Scientist: A methionine sits in the middle of this site, on a target helix with a histidine and two tyrosines, surrounded by acidic side chains. The target is a calcium-binding protein from an unclassified Bacteroidota bacterium, possibly just one domain of it.

Target sequence: MTKSKKEEIQHRIDYEIIVDAYGDHEVKMGWYYYMEEKLNFPFTATVEIEKRNGGKEMKKVEVLKMTGDEAFGEDMRVGVAFGEYIFEVPLLSLKNIEADEGTLEAMGDWRYWKGDIEFD

Starting minibinder, 72 residues: NKYEKEFKEYTERFYKRIKNYTKEKKEEMKKTNSKKEIEKIKEEIEKFIIKQHRKKKFFSKLIFKLAKKAEQ

Structure prediction before any mutation:
């Protein structure tokens, strides 16, 4: 990630996403609002699924919506579909995201905030 | 309870943010004679107010849910 790109993300966080936030609840609310507005569902991604024997398998899924409690835990979650199966995964678990520029930008902002920026 | 107090404090800041932003933008309108610029500033005020109301809606849902859980 370039210095200019980091500065853009940090500016967006400070002046758009968590602007005027007082405390953890307002910070979480700011992120939820921003992500719900910016993520254009549906989009395609890959998730890692652990096999019975501890091996790993990558599954291509359709990401349908944000899910979870408005009170939010430590991570945002999304509903995904694989064939007829629908399940919930952490937003950060999504790999190889195929989406529009707005969705990709928002994902990058979230990864930066959570400290998961090192993937180019 | 503590969630009602937190929501009240947020609501007070919500109205203050809208008041302060509107005041600042009205001062900007005084600095220009451009009708196009004035209309742009009015659109910025409207968009800001809409955004603040959307944020308050999400915060209300969060706070009410936390308060409801605490009653158990």
């Amino acid at each position: 990630m370039t210095k200019s790109k980091k500065e853009e993300i940090q500016h967006r966080i400070d002046y758009e996403i968590i602007v005027d936030a007082y405390g953890d609840h307002e910070v979480k609310m700011g992120w939820y609002y921003y992500m719900e507005e910016k993520l254009n569902f549906p989009f395609t991604a890959t998730v890692e699924i652990e096999k019975r024997n501890g091996g790993k398998e990558m599954k291509k899924v359709e990401v349908l919506k944000m899910t979870g409690d408005e009170a939010f835990g430590e991570d945002m979650r999304v509903g995904v579909a694989f064939g007829e199966y629908i399940f919930e995964v952490p937003l950060l678990s999504l790999k190889n995201i195929e989406a529009d520029e707005g969705t990709l930008e928002a994902m990058g902002d979230w990864r930066y905030w959570k400290g998961d920026i090192e993937f180019d | 309870n503590k969630y009602e107090k937190e929501f009240k404090e947020y609501t007070e800041r919500f109205y203050k943010r809208i008041k302060n932003y509107t005041k600042e933008k009205k001062e900007e309108m005084k600095k220009t004679n451009s009708k196009k610029e004035i209309e742009k500033i009015k659109e910025e005020i409207e968009k800001f107010i809409i955004k603040q109301h959307r944020k308050k809606k999400f915060f209300s849902k969060l706070i009410f849910k936390l308060a409801k859980k605490a009653e158990q």

How do they meet?

Colleague: All structures and outcomes here are computed, not measured. Binder helix 2 lies across the target's H25, M29, Y32 and Y33 and reaches its loop around E70. Helix 1 runs past the target's D20, Y22, H25 and E26.

Scientist: The first trial mutates the binder with K19->E/K65->S. What happens?

Colleague: Predicted binding is improved, and this becomes the baseline. Position 19, in helix 1, has no lasting target contact either way. In helix 2, K65 forms salt bridges with the target's D69 and E70, whereas serine only grazes D69. Binder L62 gains target F72, while it and L66 leave target A71. The contacts don't explain the gain, but those bridges appear dispensable.

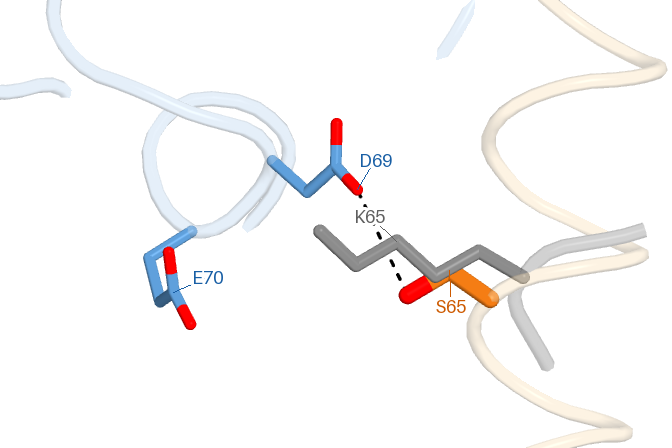
K65->S near target D69 and E70, with the old side chain gray, the new one orange and target residues blue. Each close-up shows one of several predicted models, with close polar atoms joined by dashes; a bond that most other predictions lack is treated as absent in the text.

Scientist: What about R17->L/K55->R?

Colleague: Predicted binding is sharply reduced, and the binder has no reliable placement. Leucine cannot keep R17's salt bridge from helix 1 to target D20. Arginine retains the charge of K55 in helix 2, but may fit less well against target M29 and Y33. Either could be responsible.

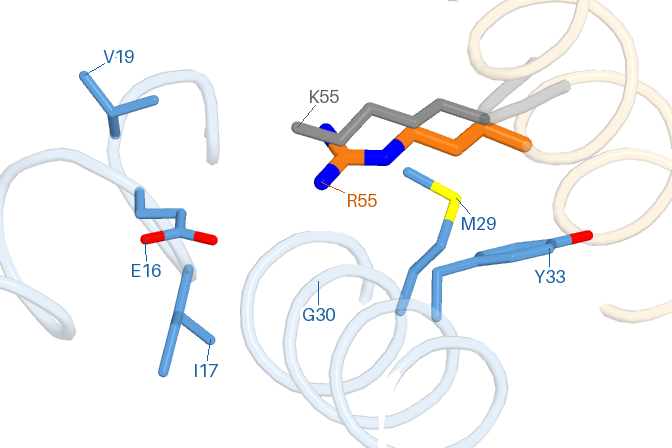
K55->R with target I17, M29, G30 and Y33.

Scientist: And R17->A/R54->E/F58->A?

Colleague: That is predicted to destabilize the complex severely, again leaving its arrangement uncertain. The bridge to target D20 goes, and in helix 2, R54's attraction to target E37 becomes a likely repulsion. Alanine also removes the F58 ring that rests against target Y32, Y33 and E36. The effects can't be separated.

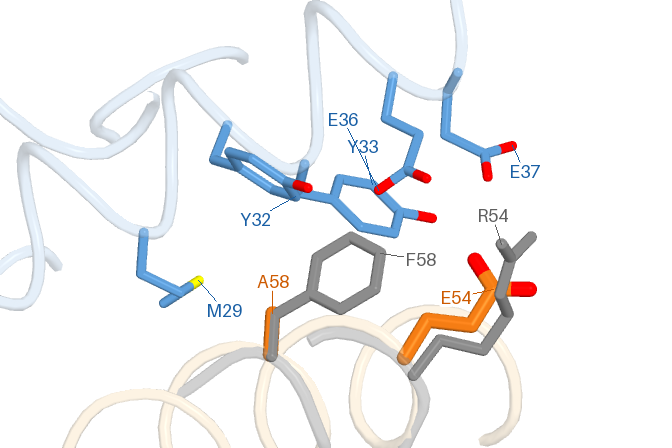
F58->A/R54->E laid onto the earlier design's pose, with target M29, Y32, Y33, E36 and E37.

Scientist: How does I38->P/R54->K fare?

Colleague: It is predicted to boost binding, so both mutations join the baseline. Lysine keeps the salt bridge to target E37 and also lies against target Y33, where its methylene chain can cover the ring. Position 38, in helix 2, stays away from the target. The lysine offers the more visible explanation, but the proline could contribute.

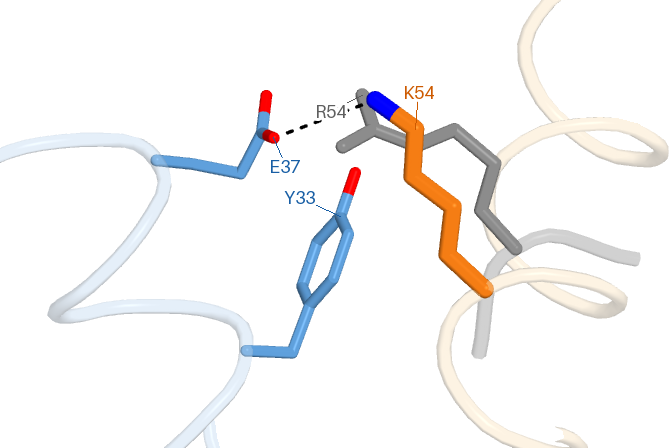
R54->K beside target Y33 and E37.

Scientist: Take K55->L/F58->L/L62->M, all in helix 2.

Colleague: Predicted binding is reduced. L55 keeps lysine's contacts with target M29 and Y33, without the charge. L58 touches those and target Y32, where phenylalanine in the baseline reaches only Y32. M62 holds on to target F72 but trades H25 for Y32. Losing that histidine contact, or a positive charge facing an acidic target, may outweigh the extra packing.

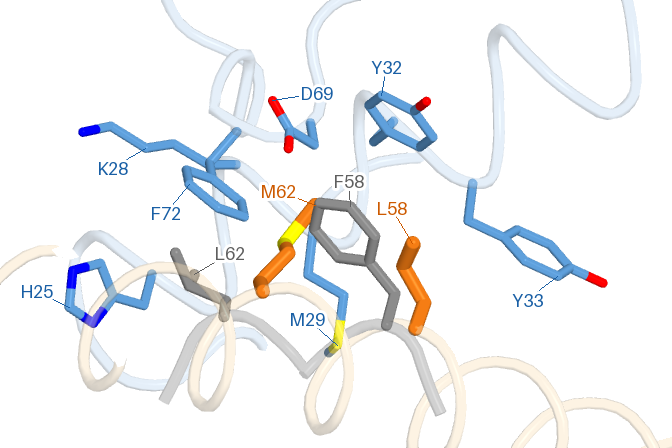
F58->L/L62->M among target H25, M29, Y32, Y33 and F72.

Scientist: What do R17->K/K51->R do?

Colleague: They are predicted to diminish binding greatly. The baseline's R17 hydrogen-bonds to the backbone of target D20, and lysine forms a salt bridge with that residue instead. Position 51, in helix 2, meets target Y33 either way, and binder Y3 gains target H25. The contacts don't explain so large a drop, but preserving charge evidently isn't enough.

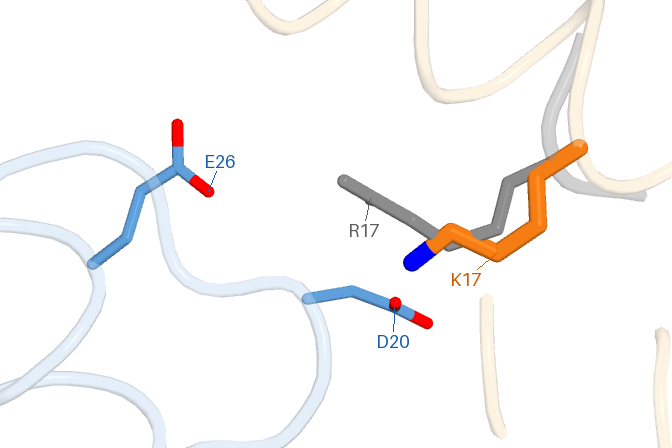
R17->K near target D20 and E26.

Scientist: Then Y10->F/I63->V?

Colleague: Predicted binding is much reduced, with no dependable binding mode. Y10, in helix 1, lies against target E26 and M29, and I63, in helix 2, touches target H25. The mutations remove only a hydroxyl and a methyl group. The hydroxyl may suit the acidic neighbor, or valine may be too short, but neither idea is tested alone.

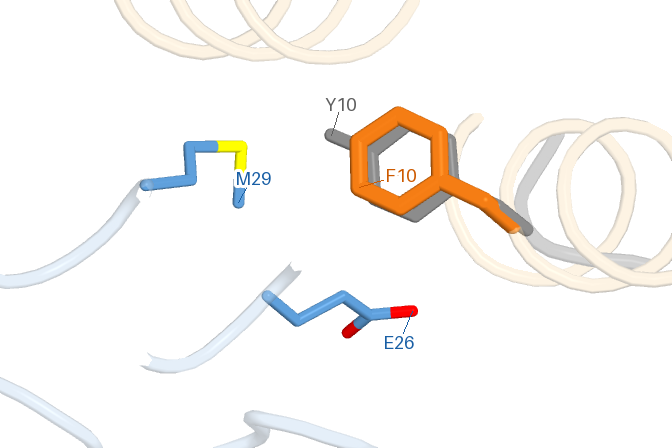
Y10->F beside target E26 and M29.

Scientist: Where does F48->Y/F58->I/L62->M lead?

Colleague: It is predicted to stabilize the complex substantially, and all three enter the baseline. Position 58 expands from target Y32 alone to M29, Y32, Y33 and E70. M62 keeps target H25, leaves F72, and adds K28, M29, E70 and A71. Binder K61 gains a salt bridge to target E70, and L66 regains target A71. Position 48, also in helix 2, makes no sustained contact.

Scientist: But L62->M also appears in a trial that loses.

Colleague: Yes, so its value seems to depend on its neighbors. Compact, branched isoleucine may let flexible methionine settle along the target helix, though no single mutation can take the credit.

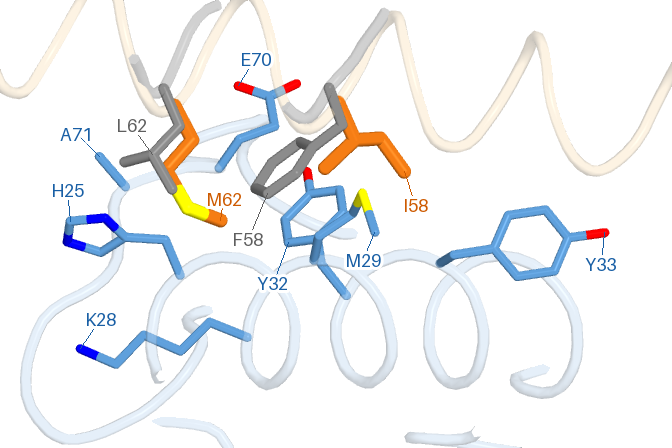
F58->I/L62->M with target H25, K28, M29, Y32, Y33, E70 and A71.

Scientist: What about Y3->P/K69->Y, near the binder's ends?

Colleague: That pair is predicted to diminish binding. Y3 only brushes target H25, and K69 target A71, and neither replacement keeps a stable contact. Binder I63 gains target H25, but R17 loses its salt bridge to target D20. Proline might disturb the start of helix 1, so the effect could be indirect.

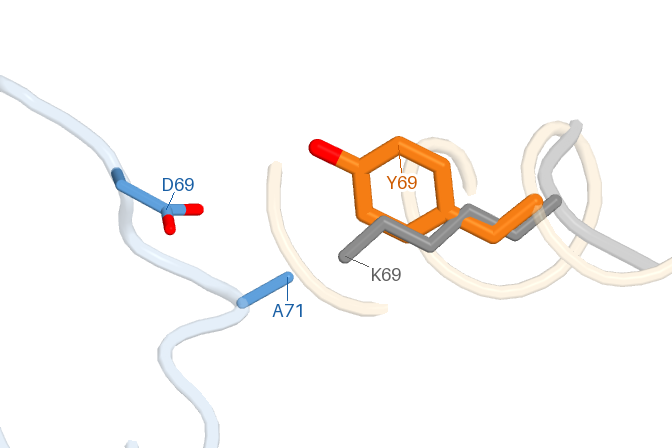
K69->Y near target D69 and A71.

Scientist: Suppose the trial is I58->R/K61->I.

Colleague: Predicted binding is heavily reduced. R58 forms salt bridges with target E36 and E70 but gives up Y33. I61 still touches target E70 but cannot pair with its charge. Binder Y10 also loses target M29, and K54 its bridge to target E37. The new ion pairs apparently don't repay the lost packing and bridges.

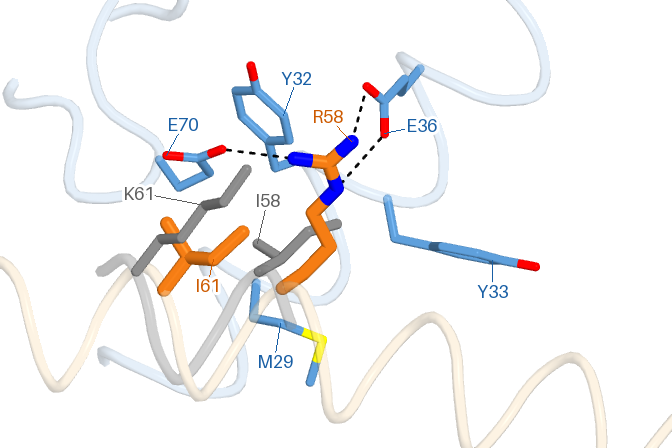
I58->R/K61->I with target M29, Y32, Y33, E36 and E70.

Scientist: And Y10->H/S65->F?

Colleague: This is predicted to destabilize the complex. Histidine keeps tyrosine's contacts with target E26 and M29 and adds a hydrogen bond to E26. F65 rests on target E70, where serine only skims A71. However, binder I58 and K61 lose their packing against E70, and R17 switches from target D20 to E26. The new ring may be displacing more useful contacts at the loop.

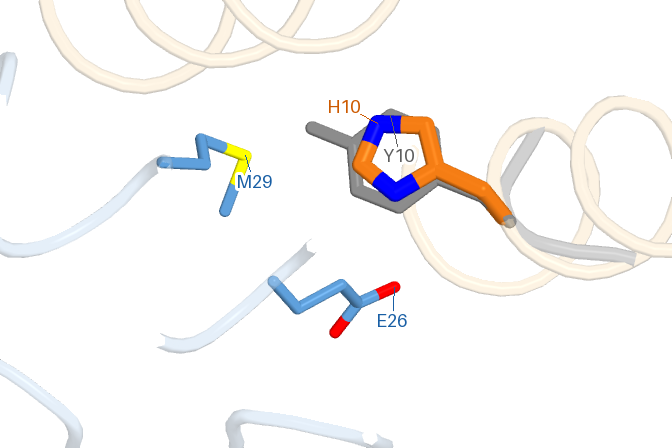
Y10->H beside target E26 and M29.

Scientist: How about R13->F/M62->K/K69->L?

Colleague: Predicted binding is drastically reduced, and the binder shifts position. F13, in helix 1, keeps arginine's contact with target Y22 but not its salt bridge to E26. K62 loses all of methionine's contacts, plausibly because a charge suits that partly nonpolar spot beside target K28 poorly. L69 loses a faint contact with target A71. Binder E6 also lets go of target H25, and Y10 of target M29.

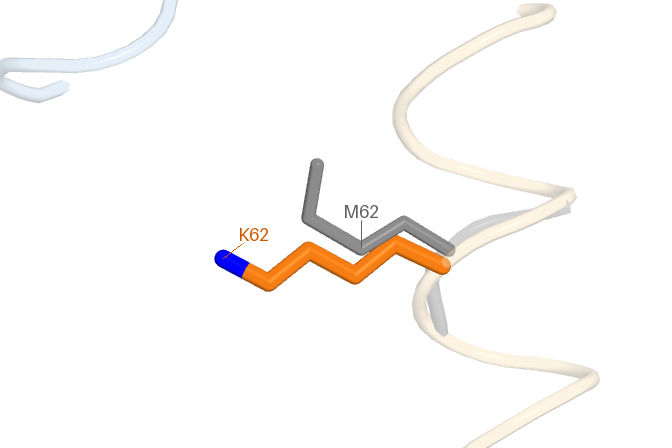
M62->K with the old binder laid onto the new pose, where no target residue is close enough to be drawn.

Scientist: What comes of Y10->E/S65->D?

Colleague: It is predicted to diminish binding. Glutamate replaces the ring covering target E26 and M29 with a negative charge close to E26. D65 sits at the fringe of target D69, another acid. Binder I58 and K61 both lose target E70, salt bridge included. Repulsion is a reasonable inference at both positions.

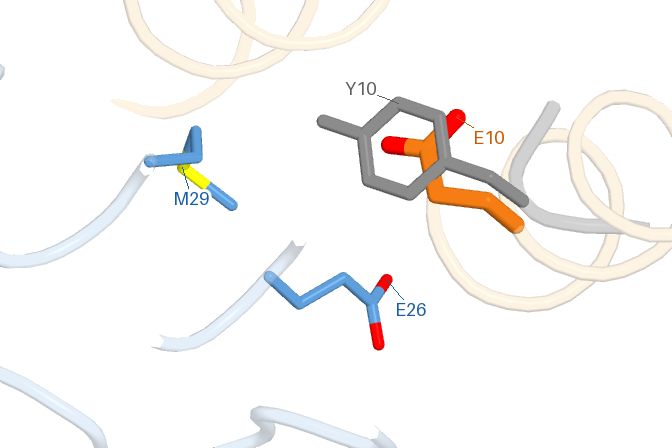
Y10->E beside target E26 and M29.

Scientist: And with K55->W/K61->S?

Colleague: The complex is predicted to be strongly destabilized. Tryptophan keeps target M29 and Y33 and adds G30, but serine loses K61's hold on target E70. Binder I58 and M62 leave E70 too, and R17 moves from target D20 to E26. A larger ring apparently cannot make up for two lost positive charges and a loosened loop contact.

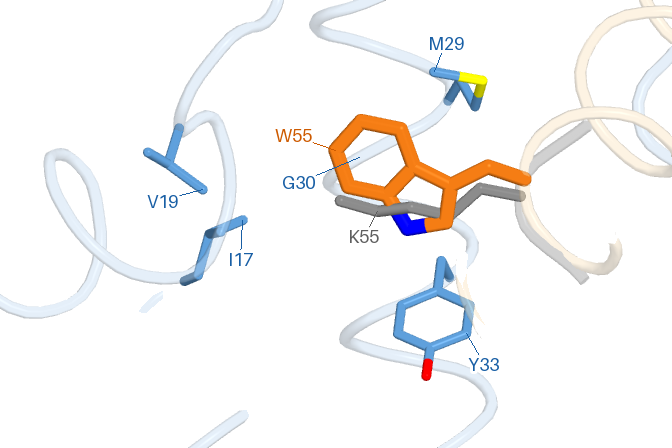
K55->W with target I17, V19, M29, G30 and Y33.

Scientist: What does K55->H/I58->N give?

Colleague: Predicted binding is far weaker, and no convincing arrangement emerges. Both original side chains cover target M29 and Y33. Histidine is shorter than lysine and mostly uncharged, while asparagine puts a polar amide where isoleucine offers hydrocarbon. Together they probably leave that patch poorly covered.

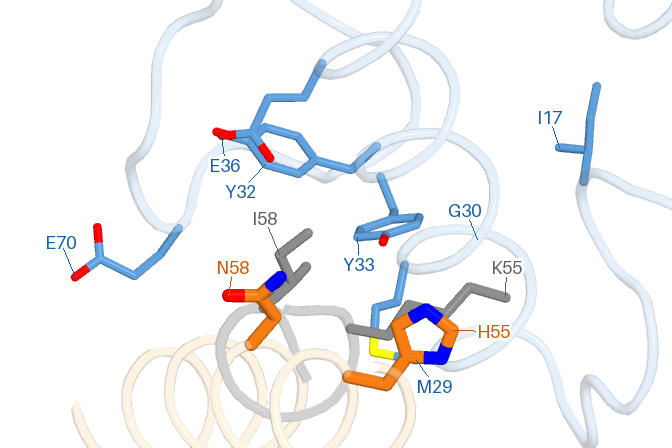
I58->N/K55->H with target M29, Y32, Y33 and E70.

Scientist: Consider R17->H/I58->A/M62->L.

Colleague: That is predicted to diminish binding severely, leaving the binder's placement in doubt. Histidine is unlikely to sustain the salt bridge to target D20. Alanine cannot span target M29, Y32 and Y33 as isoleucine does, and leucine lacks methionine's reach. Leucine at 62 is tolerated in earlier baselines, so it seems an unlikely sole cause.

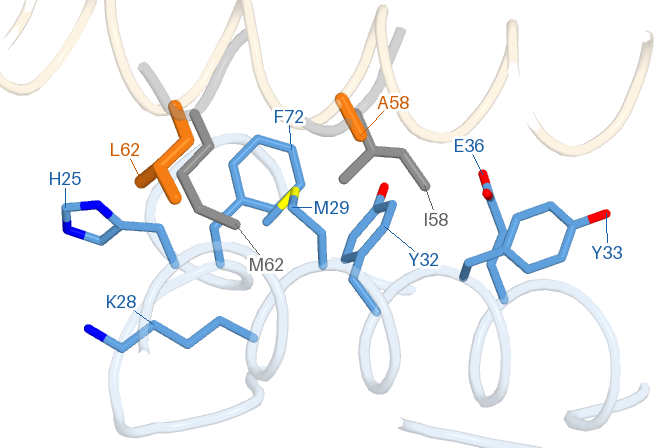
M62->L/I58->A with target H25, K28, M29, Y32 and Y33.

Scientist: And R17->F/L66->A?

Colleague: Predicted binding is reduced. Phenylalanine lies against target D20 but cannot form the salt bridge. L66, in helix 2, touches target H25 and A71, whereas alanine scarcely reaches H25. Binder I58 and K61 lose target E70 as well. New contacts from binder M62 to target F72 and from I63 to target H25 don't appear to compensate.

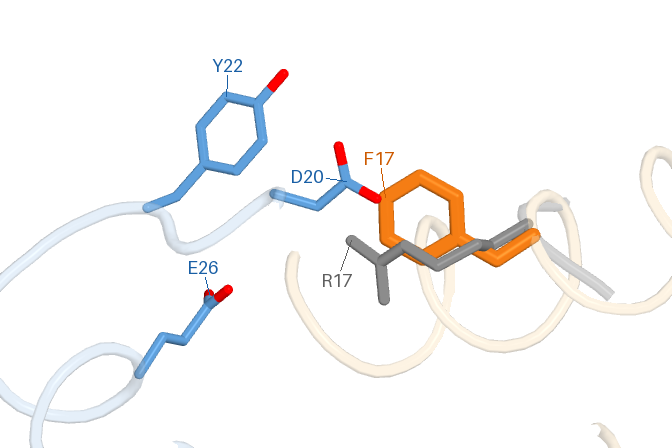
R17->F near target D20, Y22 and E26.

Scientist: Which design is best overall?

Colleague: The baseline carrying K19->E/I38->P/F48->Y/R54->K/F58->I/L62->M/K65->S. Its predicted binding is much improved over the start, and its interface is modelled with confidence.

Final sequence: NKYEKEFKEYTERFYKRIENYTKEKKEEMKKTNSKKEPEKIKEEIEKYIIKQHKKKKIFSKMIFSLAKKAEQ

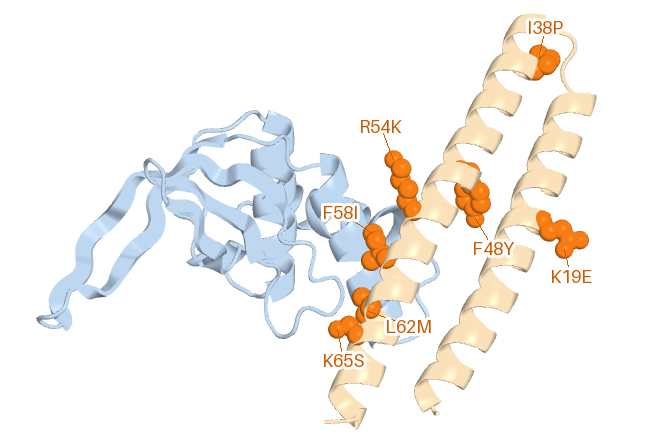
The whole final complex, with the target pale blue, the binder pale orange and side chains that differ from the start as orange spheres.

Scientist: So what does this target want from a binder?

Colleague: The predictions favor close, largely nonpolar packing around the target's H25, M29, Y32 and Y33. The binder supplies it with isoleucine at 58 and methionine at 62, supported by Y10, F59, L66 and the long chains of K51 and K55. Binder E6 adds a hydrogen bond to target H25.

Around that center, they favor positive side chains facing the target's acids: binder R13 to target E26, R17 to D20, K54 to E37 and K61 to E70. A small serine suffices at binder position 65.

Scientist: And what should a design avoid?

Colleague: The predictions disfavor tiny or polar side chains at binder position 58, lysine at 62, and acids at 10, 54 or 65, near the target's own. Every trial replacing binder Y10, R17 or K55 also loses, even with similar chemistry. Since mutations always come in groups, these are preferences inferred from combinations. Above all, the predictions favor keeping the central packing and surrounding salt bridges together over adding a contact at their expense.